# A helical minibinder against a Methylobacillus PEP-CTERM protein

The target is a PEP-CTERM protein-sorting domain-containing protein from Methylobacillus.

Target sequence: MMKHFVIKWLVGAMMLVMMTAANAATKVDEVGYLYADSSLPSDAVFSLSLDAGLYELSLLDYEFPAAFVDGSFGINVFSGATLISTFYGSGTYLLPELTTGSYLFSVFGDANNGVGVGSFGFTVSLVPEADTWALLCVGIGLLVAYTSRRRTPAISDKG

Starting binder sequence: DDELSEQKKMLKNKLKALQKMQKDLEKLAKKGDKEAVQKRKKAFQIMQQMFQQQMAQMQQQQAA

In silico complex, binder last:
Amino acid sequence: MMKHFVIKWLVGAMMLVMMTAANAATKVDEVGYLYADSSLPSDAVFSLSLDAGLYELSLLDYEFPAAFVDGSFGINVFSGATLISTFYGSGTYLLPELTTGSYLFSVFGDANNGVGVGSFGFTVSLVPEADTWALLCVGIGLLVAYTSRRRTPAISDKG
Amino acid sequence: DDELSEQKKMLKNKLKALQKMQKDLEKLAKKGDKEAVQKRKKAFQIMQQMFQQQMAQMQQQQAA
Repeated sequence: MMKHFVIKWLVGAMMLVMMTAANAATKVDEVGYLYADSSLPSDAVFSLSLDAGLYELSLLDYEFPAAFVDGSFGINVFSGATLISTFYGSGTYLLPELTTGSYLFSVFGDANNGVGVGSFGFTVSLVPEADTWALLCVGIGLLVAYTSRRRTPAISDKG
Repeated sequence: DDELSEQKKMLKNKLKALQKMQKDLEKLAKKGDKEAVQKRKKAFQIMQQMFQQQMAQMQQQQAA
């Protein structure tokens, strides 16, 4: 019965907290594969729509069925036709600060590894700034204090 | 415990790679491109066999 009033405030607060706890819902996982034979289409190019911000890229050679040829594995990141980053090997990397837009993630590697195919995955995660974390903690604290103690609107709500 | 959880996540991701490859093979077979299917089929079978071995190893670890 009281769900309607409480739901709108709790959902707003929960969505903010869940977005922060889930790295702002910008954790994207991609999995793909590359053939050694360049005439065969591979699943190694990914278009991601990303909001402006600072992102961490985690790239992993699964070594499944075999590792990519030593030193051959990496990822290119494009904004339109412009190459903005290249990273080599499995690891965690920091992207330059992005503007809102569509980005192309192109994984490369030599699968001349005895089998003729290799597989990989990568994750793109938004990195929260320290000030953003502090503001979210203060905002959550104020919201809890106002809703539990006074039942009054936020400071600047109605003037 | 954390090691087993990471192993399960890795196997889940390897399965996703296999499933993507299987879908692409099915599309090529629908097009009737026998040469493209033949070129990919051997590599897929090797990956599938390796995945089954890794699953069996994980199940053996859980049973122990």

The 64-residue binder lays two helices against a patch of target strands and loops. Helix 1 runs from the target's Y62 and F64 across V31 to Y33 and D43. Helix 2 covers the target's Y35, L40, P41, V115 and V117 and reaches the loop bearing F64 and P65.

All structures and outcomes here come from computational prediction, not measurement. Each variant is built on and compared with the template, the best design so far. Edits always refer to binder positions.

## The F64 loop and the V31–Y33 strand

Together, K14->V, M21->F and M50->Y may render the binder far less potent than the template. In the template, binder K14 lies against target Y62 and F64, M21 against target Y33, Y35 and V117, and M50 against target F64 and P65. The variant has no reliable modelled placement, so the cause is unresolved.

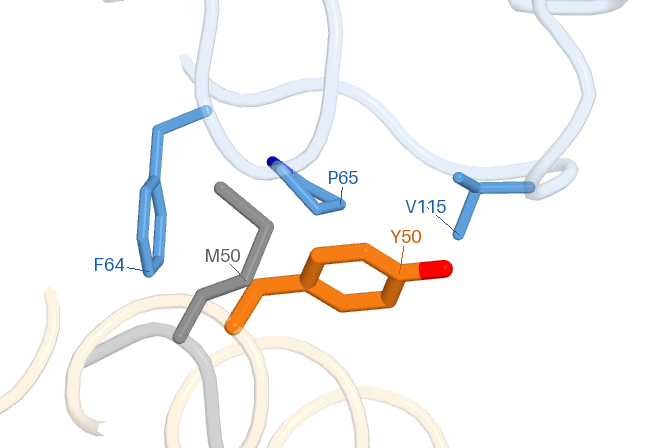
M50->Y near target F64, P65 and V115, with the old side chain gray, the new one orange and target residues blue. Only one of the repeated predictions is pictured each time, with dashes for its possible hydrogen bonds; the text follows the consensus of the predictions, so the two can differ.

Engineered into the template, L18->F is predicted to preserve binding. The leucine rests on target F64, whereas the phenylalanine only grazes it, so a larger ring seems to offer nothing here.

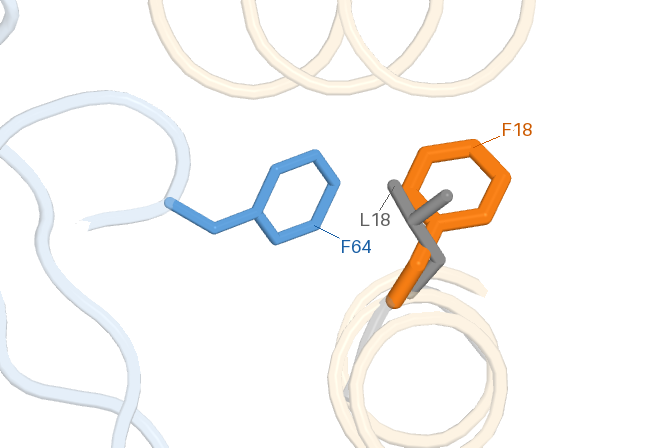
L18->F beside target F64.

Following K20->A, the complex shows severely impaired binding in the model. The lysine forms a salt bridge with target D43, hydrogen-bonds to the backbone of target V31 and leans on target Y33. Alanine has neither the reach nor the charge for this, and no dependable pose emerges. This lone edit suggests that position 20 is an anchor.

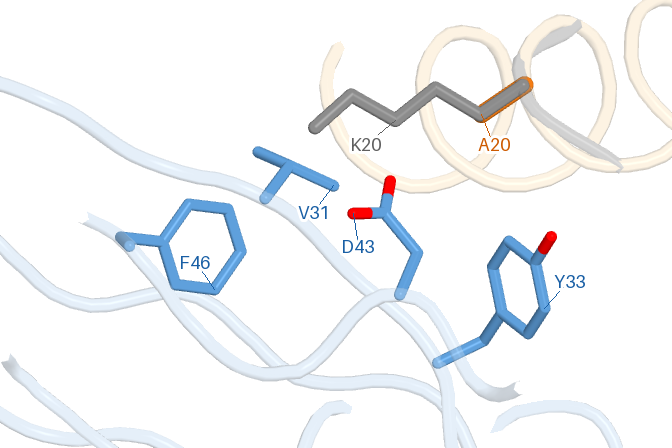
K20->A with target V31, Y33, D43 and F46.

With A17->Q and Q54->D, the binder is expected to bind much less tightly. Binder A17 skims target V31, G32, Y33 and S119, while binder Q54 brushes target F64. A long polar side chain may fit poorly at 17, but the variant's placement is uncertain and neither edit is isolated.

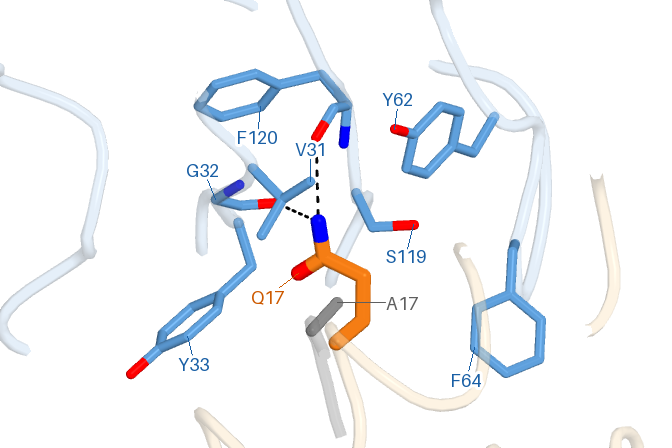
A17->Q among target V31, G32, Y33, Y62, F64 and S119.

## The Y35–P41 patch and the edges of the site

L18->R, M21->F and R40->W may render the binder less potent. Binder R18 hardly reaches target F64, while F21 keeps the methionine's partners. Binder W40 retains target Y35 but gives up the arginine's packing on target L40 and P41 and its hydrogen bond to the P41 backbone. These losses plausibly outweigh a new contact between binder I46 and target P65.

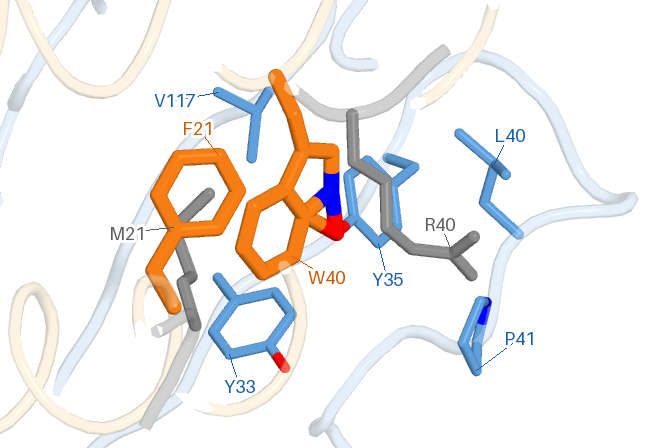
R40->W and M21->F with target Y33, Y35, L40, P41 and V117.

Introduced together, K14->I, D24->E and K39->R loosen predicted binding. Binder I14 still meets target Y62 and F64, and R39 adds a salt bridge to target D37 and a hydrogen bond to target S39. However, binder E24 loses the aspartate's hydrogen bond to target Y33, and binder L18 leaves target F64. New polar contacts do not guarantee a net gain.

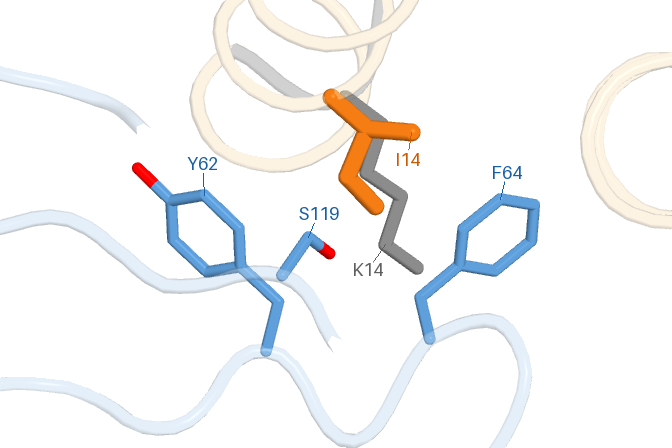
K14->I beside target Y62, F64 and S119.

Following K16->R and R40->M, the modelled complex shows improved binding. Binder R16 keeps the lysine's contact with target V31 and adds a salt bridge and a backbone hydrogen bond with target D29. Binder M40 gives up the arginine's hydrogen bond but still covers target Y35, L40 and P41, a largely nonpolar patch that should suit methionine. Binder L28 also settles onto target P41. Either edit could be responsible, and both enter the template.

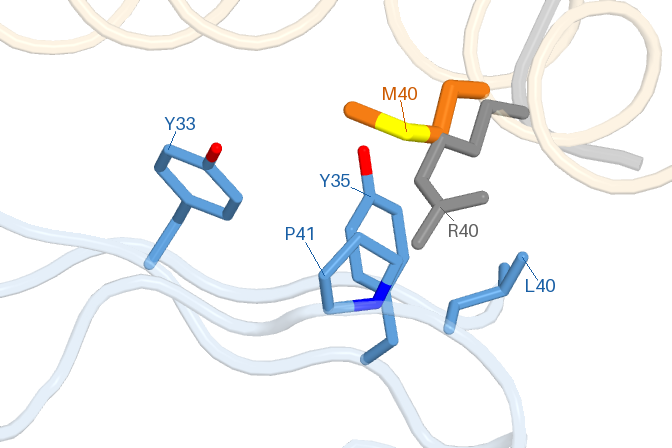
R40->M with target Y33, Y35, L40 and P41.

With F51->Y, the binder is expected to bind about as tightly as before. Both rings lie against target F64, and the added hydroxyl finds no target partner. The template keeps F51.

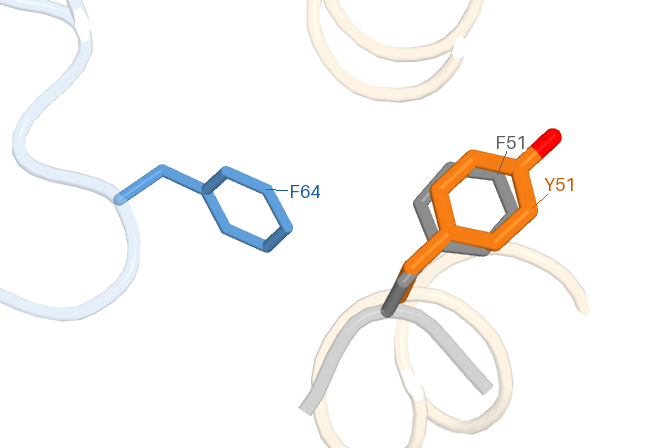
F51->Y beside target F64.

D24->M and M50->Y may leave the binder about equally potent. Binder M24 trades a hydrogen bond to target Y33 for packing on target P41, and removes a negative charge close to target D43. Binder Y50 touches target F64 as well as P65, while binder K20 loses its packing on target D43. Gains and losses may cancel, and neither edit is kept.

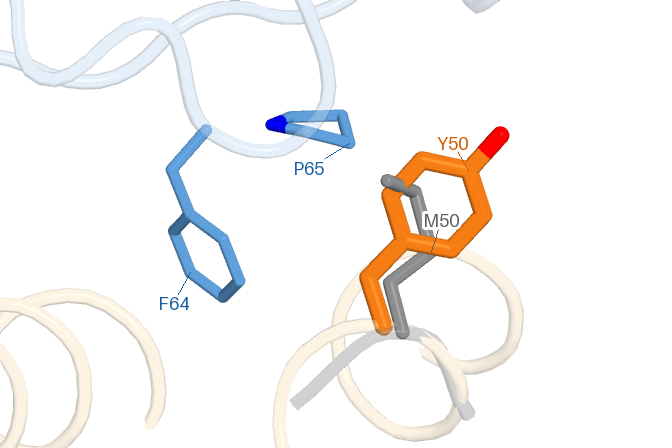
M50->Y with target F64 and P65.

## Around D43 and the hydrophobic middle

Engineered into the template, K20->M, D24->Q and I46->R sharply loosen predicted binding. Binder Q24 hydrogen-bonds to target Y33, Y35 and the P41 backbone, and R46 stays on target V115. But binder M20 cannot form the salt bridge to target D43 or the hydrogen bond to target V31, and binder R16 loses its salt bridge to target D29. The missing charge at 20 is a likely cause, consistent with the alanine result.

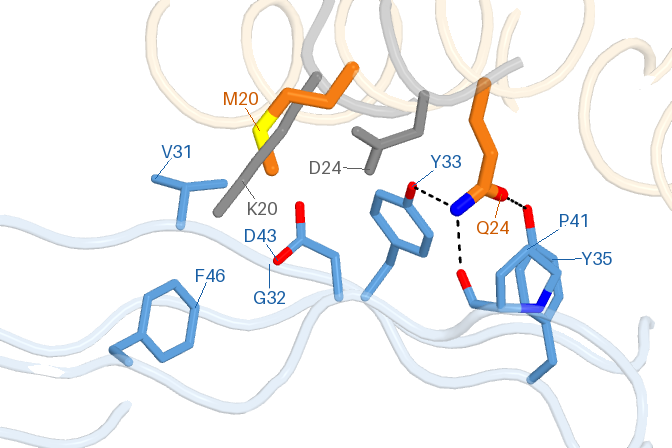
K20->M and D24->Q with target V31, Y33, Y35, P41 and D43.

Following M10->W and M21->F, the complex shows impaired binding in the model. Binder W10 adds target L60 to the existing Y62 contact, and F21 stays on target Y33 and Y35. Elsewhere, binder A17 gains target Y62, but binder A43 and M47 leave target V117, and binder R16 loses its hydrogen bond to target D29. The bulkier rings may disturb how the helices sit.

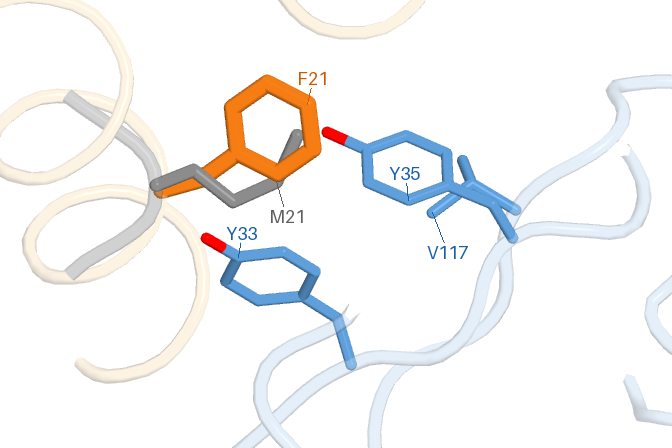
M21->F with target Y33, Y35 and V117.

With I46->V and M47->D, the binder is expected to bind far less tightly. Binder V46 keeps target V115 and adds P65. Binder D47 remains against target F64 and P65 but loses the methionine's contact with V117. Placing a carboxylate among nonpolar groups is usually costly, which makes D47 the likelier cause.

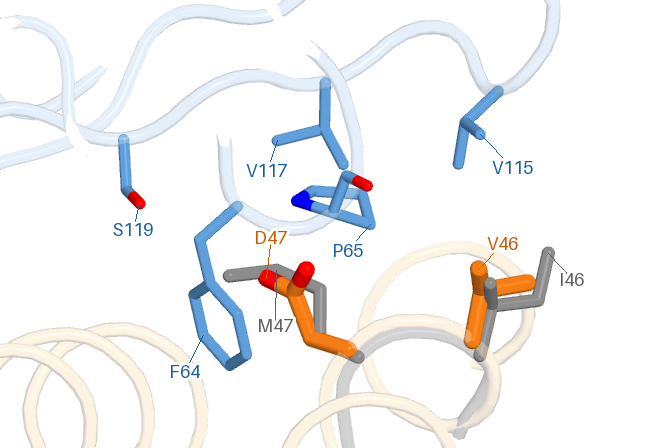
M47->D and I46->V with target F64, P65, V115, V117 and S119.

K20->E, A43->N and M50->A may render the binder much less potent. Binder N43 adds target Y35 to its V117 contact, and A50 touches target F64 and P65. Binder E20 replaces the lysine's salt bridge and hydrogen bond with a like charge beside target D43. Repulsion there probably contributes.

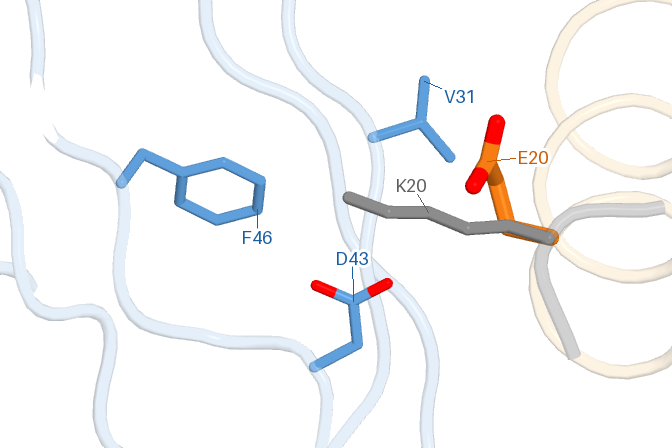
K20->E with target V31, D43 and F46.

Combined in the template, M21->R and F51->L greatly loosen predicted binding. Binder M21 normally rests on target Y33 and Y35, and F51 on target F64. The edits bring a charge to one aromatic patch and remove a ring from the other, but without a trustworthy pose either explanation is tentative.

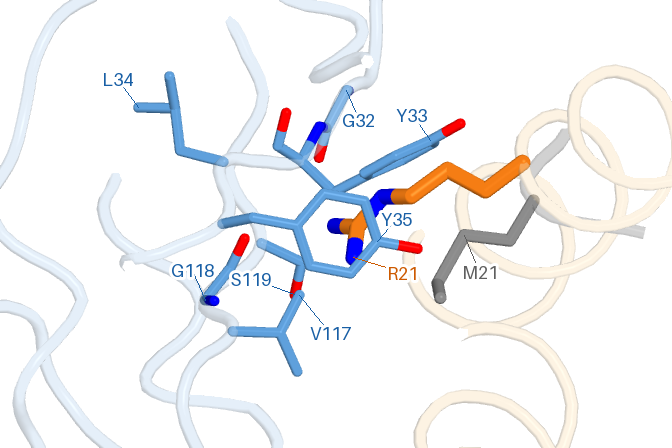
M21->R near target G32, Y33, Y35, V117 and S119, with the variant laid onto the earlier design's pose.

## The strand face and its flanking loops

Following A17->V, the modelled complex shows improved binding. Where alanine only skims the surface, valine nestles against target V31, Y33, Y62 and S119, although binder M21 loses target Y35. A compact nonpolar side chain appears to fill a small gap, one that the earlier glutamine may have been too long or polar to use. V17 joins the template.

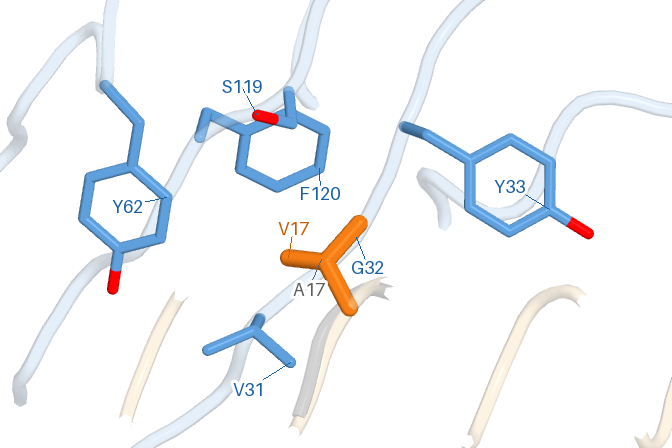
A17->V among target V31, G32, Y33, Y62, S119 and F120.

With L18->S, K39->Y and M47->Q, the binder is expected to bind much less tightly. Binder S18 scarcely meets target F64, Y39 exchanges the salt bridge to target D37 for packing on target Y35, and Q47 makes no lasting target contact. The binder shifts, its M40 leaving target Y35 and P41 and its I46 leaving target V115. As with aspartate, a polar residue at 47 may unseat helix 2.

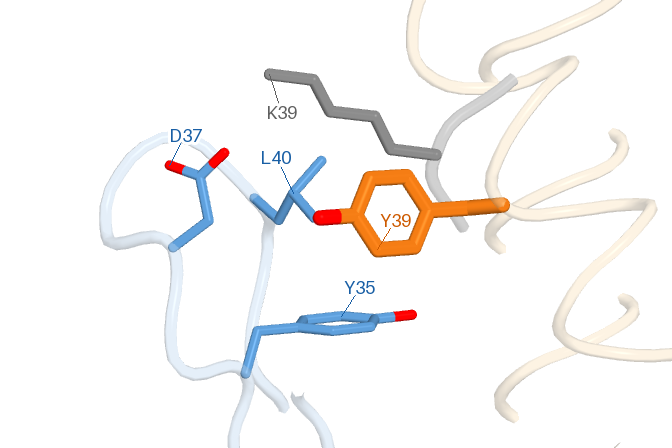
K39->Y with target Y35, D37 and L40.

K14->E, K20->R and L28->Q may render the binder more potent. Binder E14 and Q28 keep their predecessors' contacts with target F64 and P41, respectively. Binder R20 preserves the salt bridge to target D43 and packs against target V31 in place of the backbone hydrogen bond, while binder D24 gains packing on target Y33. These modest changes do not clearly explain the gain. All three edits enter the template.

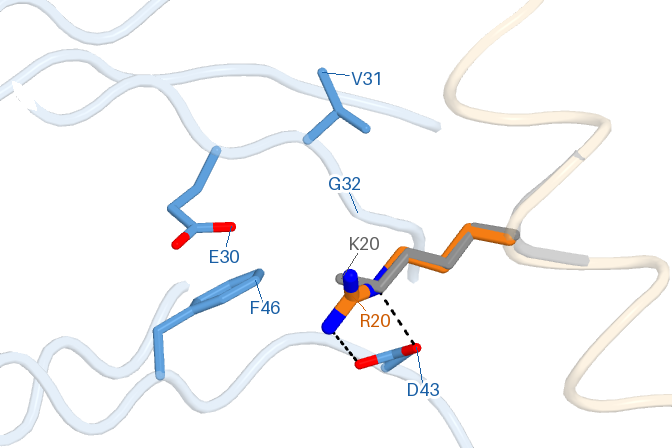
K20->R with target E30, V31, G32, D43 and F46.

Engineered into the template, R20->K, Q28->T and Q54->E preserve predicted binding. Binder K20 keeps the salt bridge to target D43 and restores the hydrogen bond to target V31. Binder T28 largely withdraws from target P41, and position 54 still only brushes target F64. Either positive residue seems to serve at 20, and the template stays as it is.

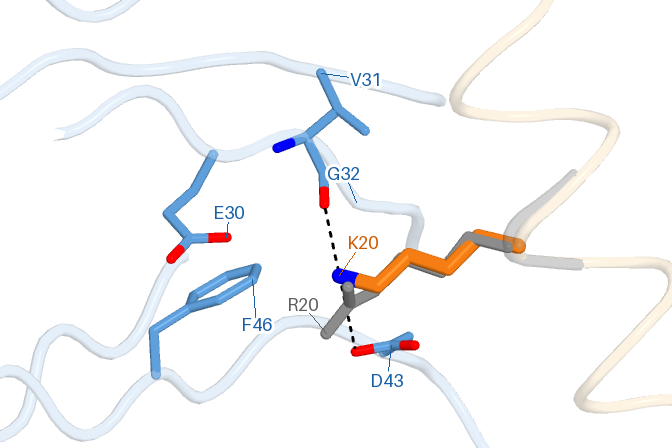
R20->K with target E30, V31, G32, D43 and F46.

Following Q7->K, A43->F and M50->Y, the modelled complex shows essentially unchanged binding. Position 7 stays clear of the target, and binder Y50 keeps the methionine's contacts with target F64 and P65. Binder F43 reaches beyond target V117 to Y35, L40 and G116, but binder I46 loses target V115, perhaps offsetting the gain. These edits are not kept.

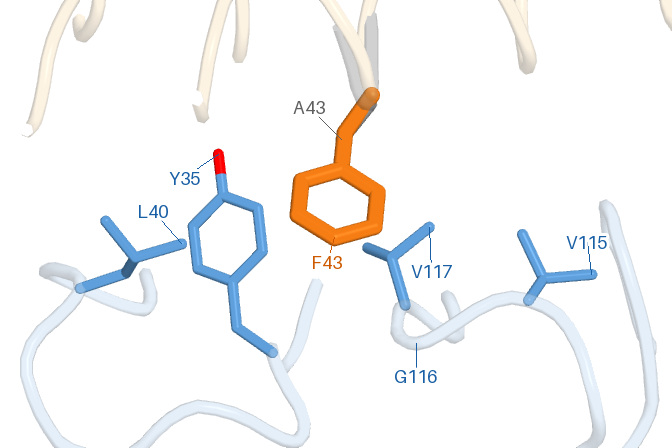
A43->F with target Y35, L40, V115, G116 and V117, with the old binder laid onto the new pose.

## What the target asks of a binder

The best design carries K14->E, K16->R, A17->V, K20->R, L28->Q and R40->M. It has a confidently modelled interface and is predicted to bind far better than the start.

Final binder sequence: DDELSEQKKMLKNELRVLQRMQKDLEKQAKKGDKEAVQKMKKAFQIMQQMFQQQMAQMQQQQAA

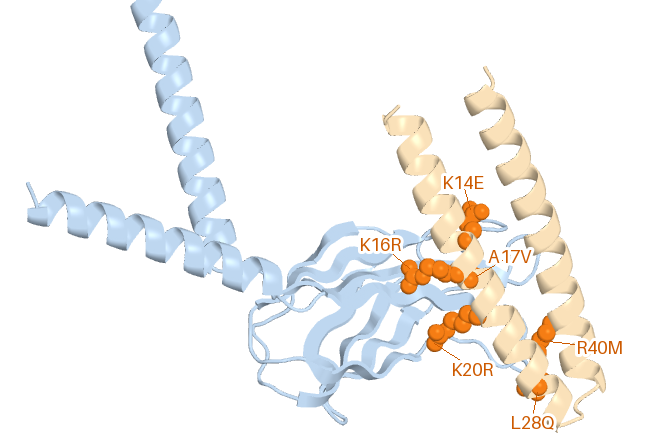
The final complex, with the target pale blue, the binder pale orange and side chains that differ from the start as orange spheres.

On helix 1, the predictions favor lysine or arginine at binder position 20, paired with target D43, and a compact valine at 17, against target V31, Y62 and S119. These positions have the clearest evidence, from single edits. Arginine at 16, reaching target D29, is also favored, though its benefit cannot be separated from that of methionine at 40.

On helix 2, they favor flexible nonpolar side chains: methionine at 40 over target Y35 and P41, and methionine at 47 against target F64, P65 and V117. Position 51 accepts phenylalanine or tyrosine beside target F64, while binder K39 supplies a salt bridge to target D37.

Above all, the predictions argue against removing or reversing the positive charge at 20. Polar residues at 47, glutamine at 17, and phenylalanine or arginine at 21 also look unfavorable, although each appears only alongside other edits. Larger aromatic side chains at 18, 43 and 50 bring no evident predicted gain.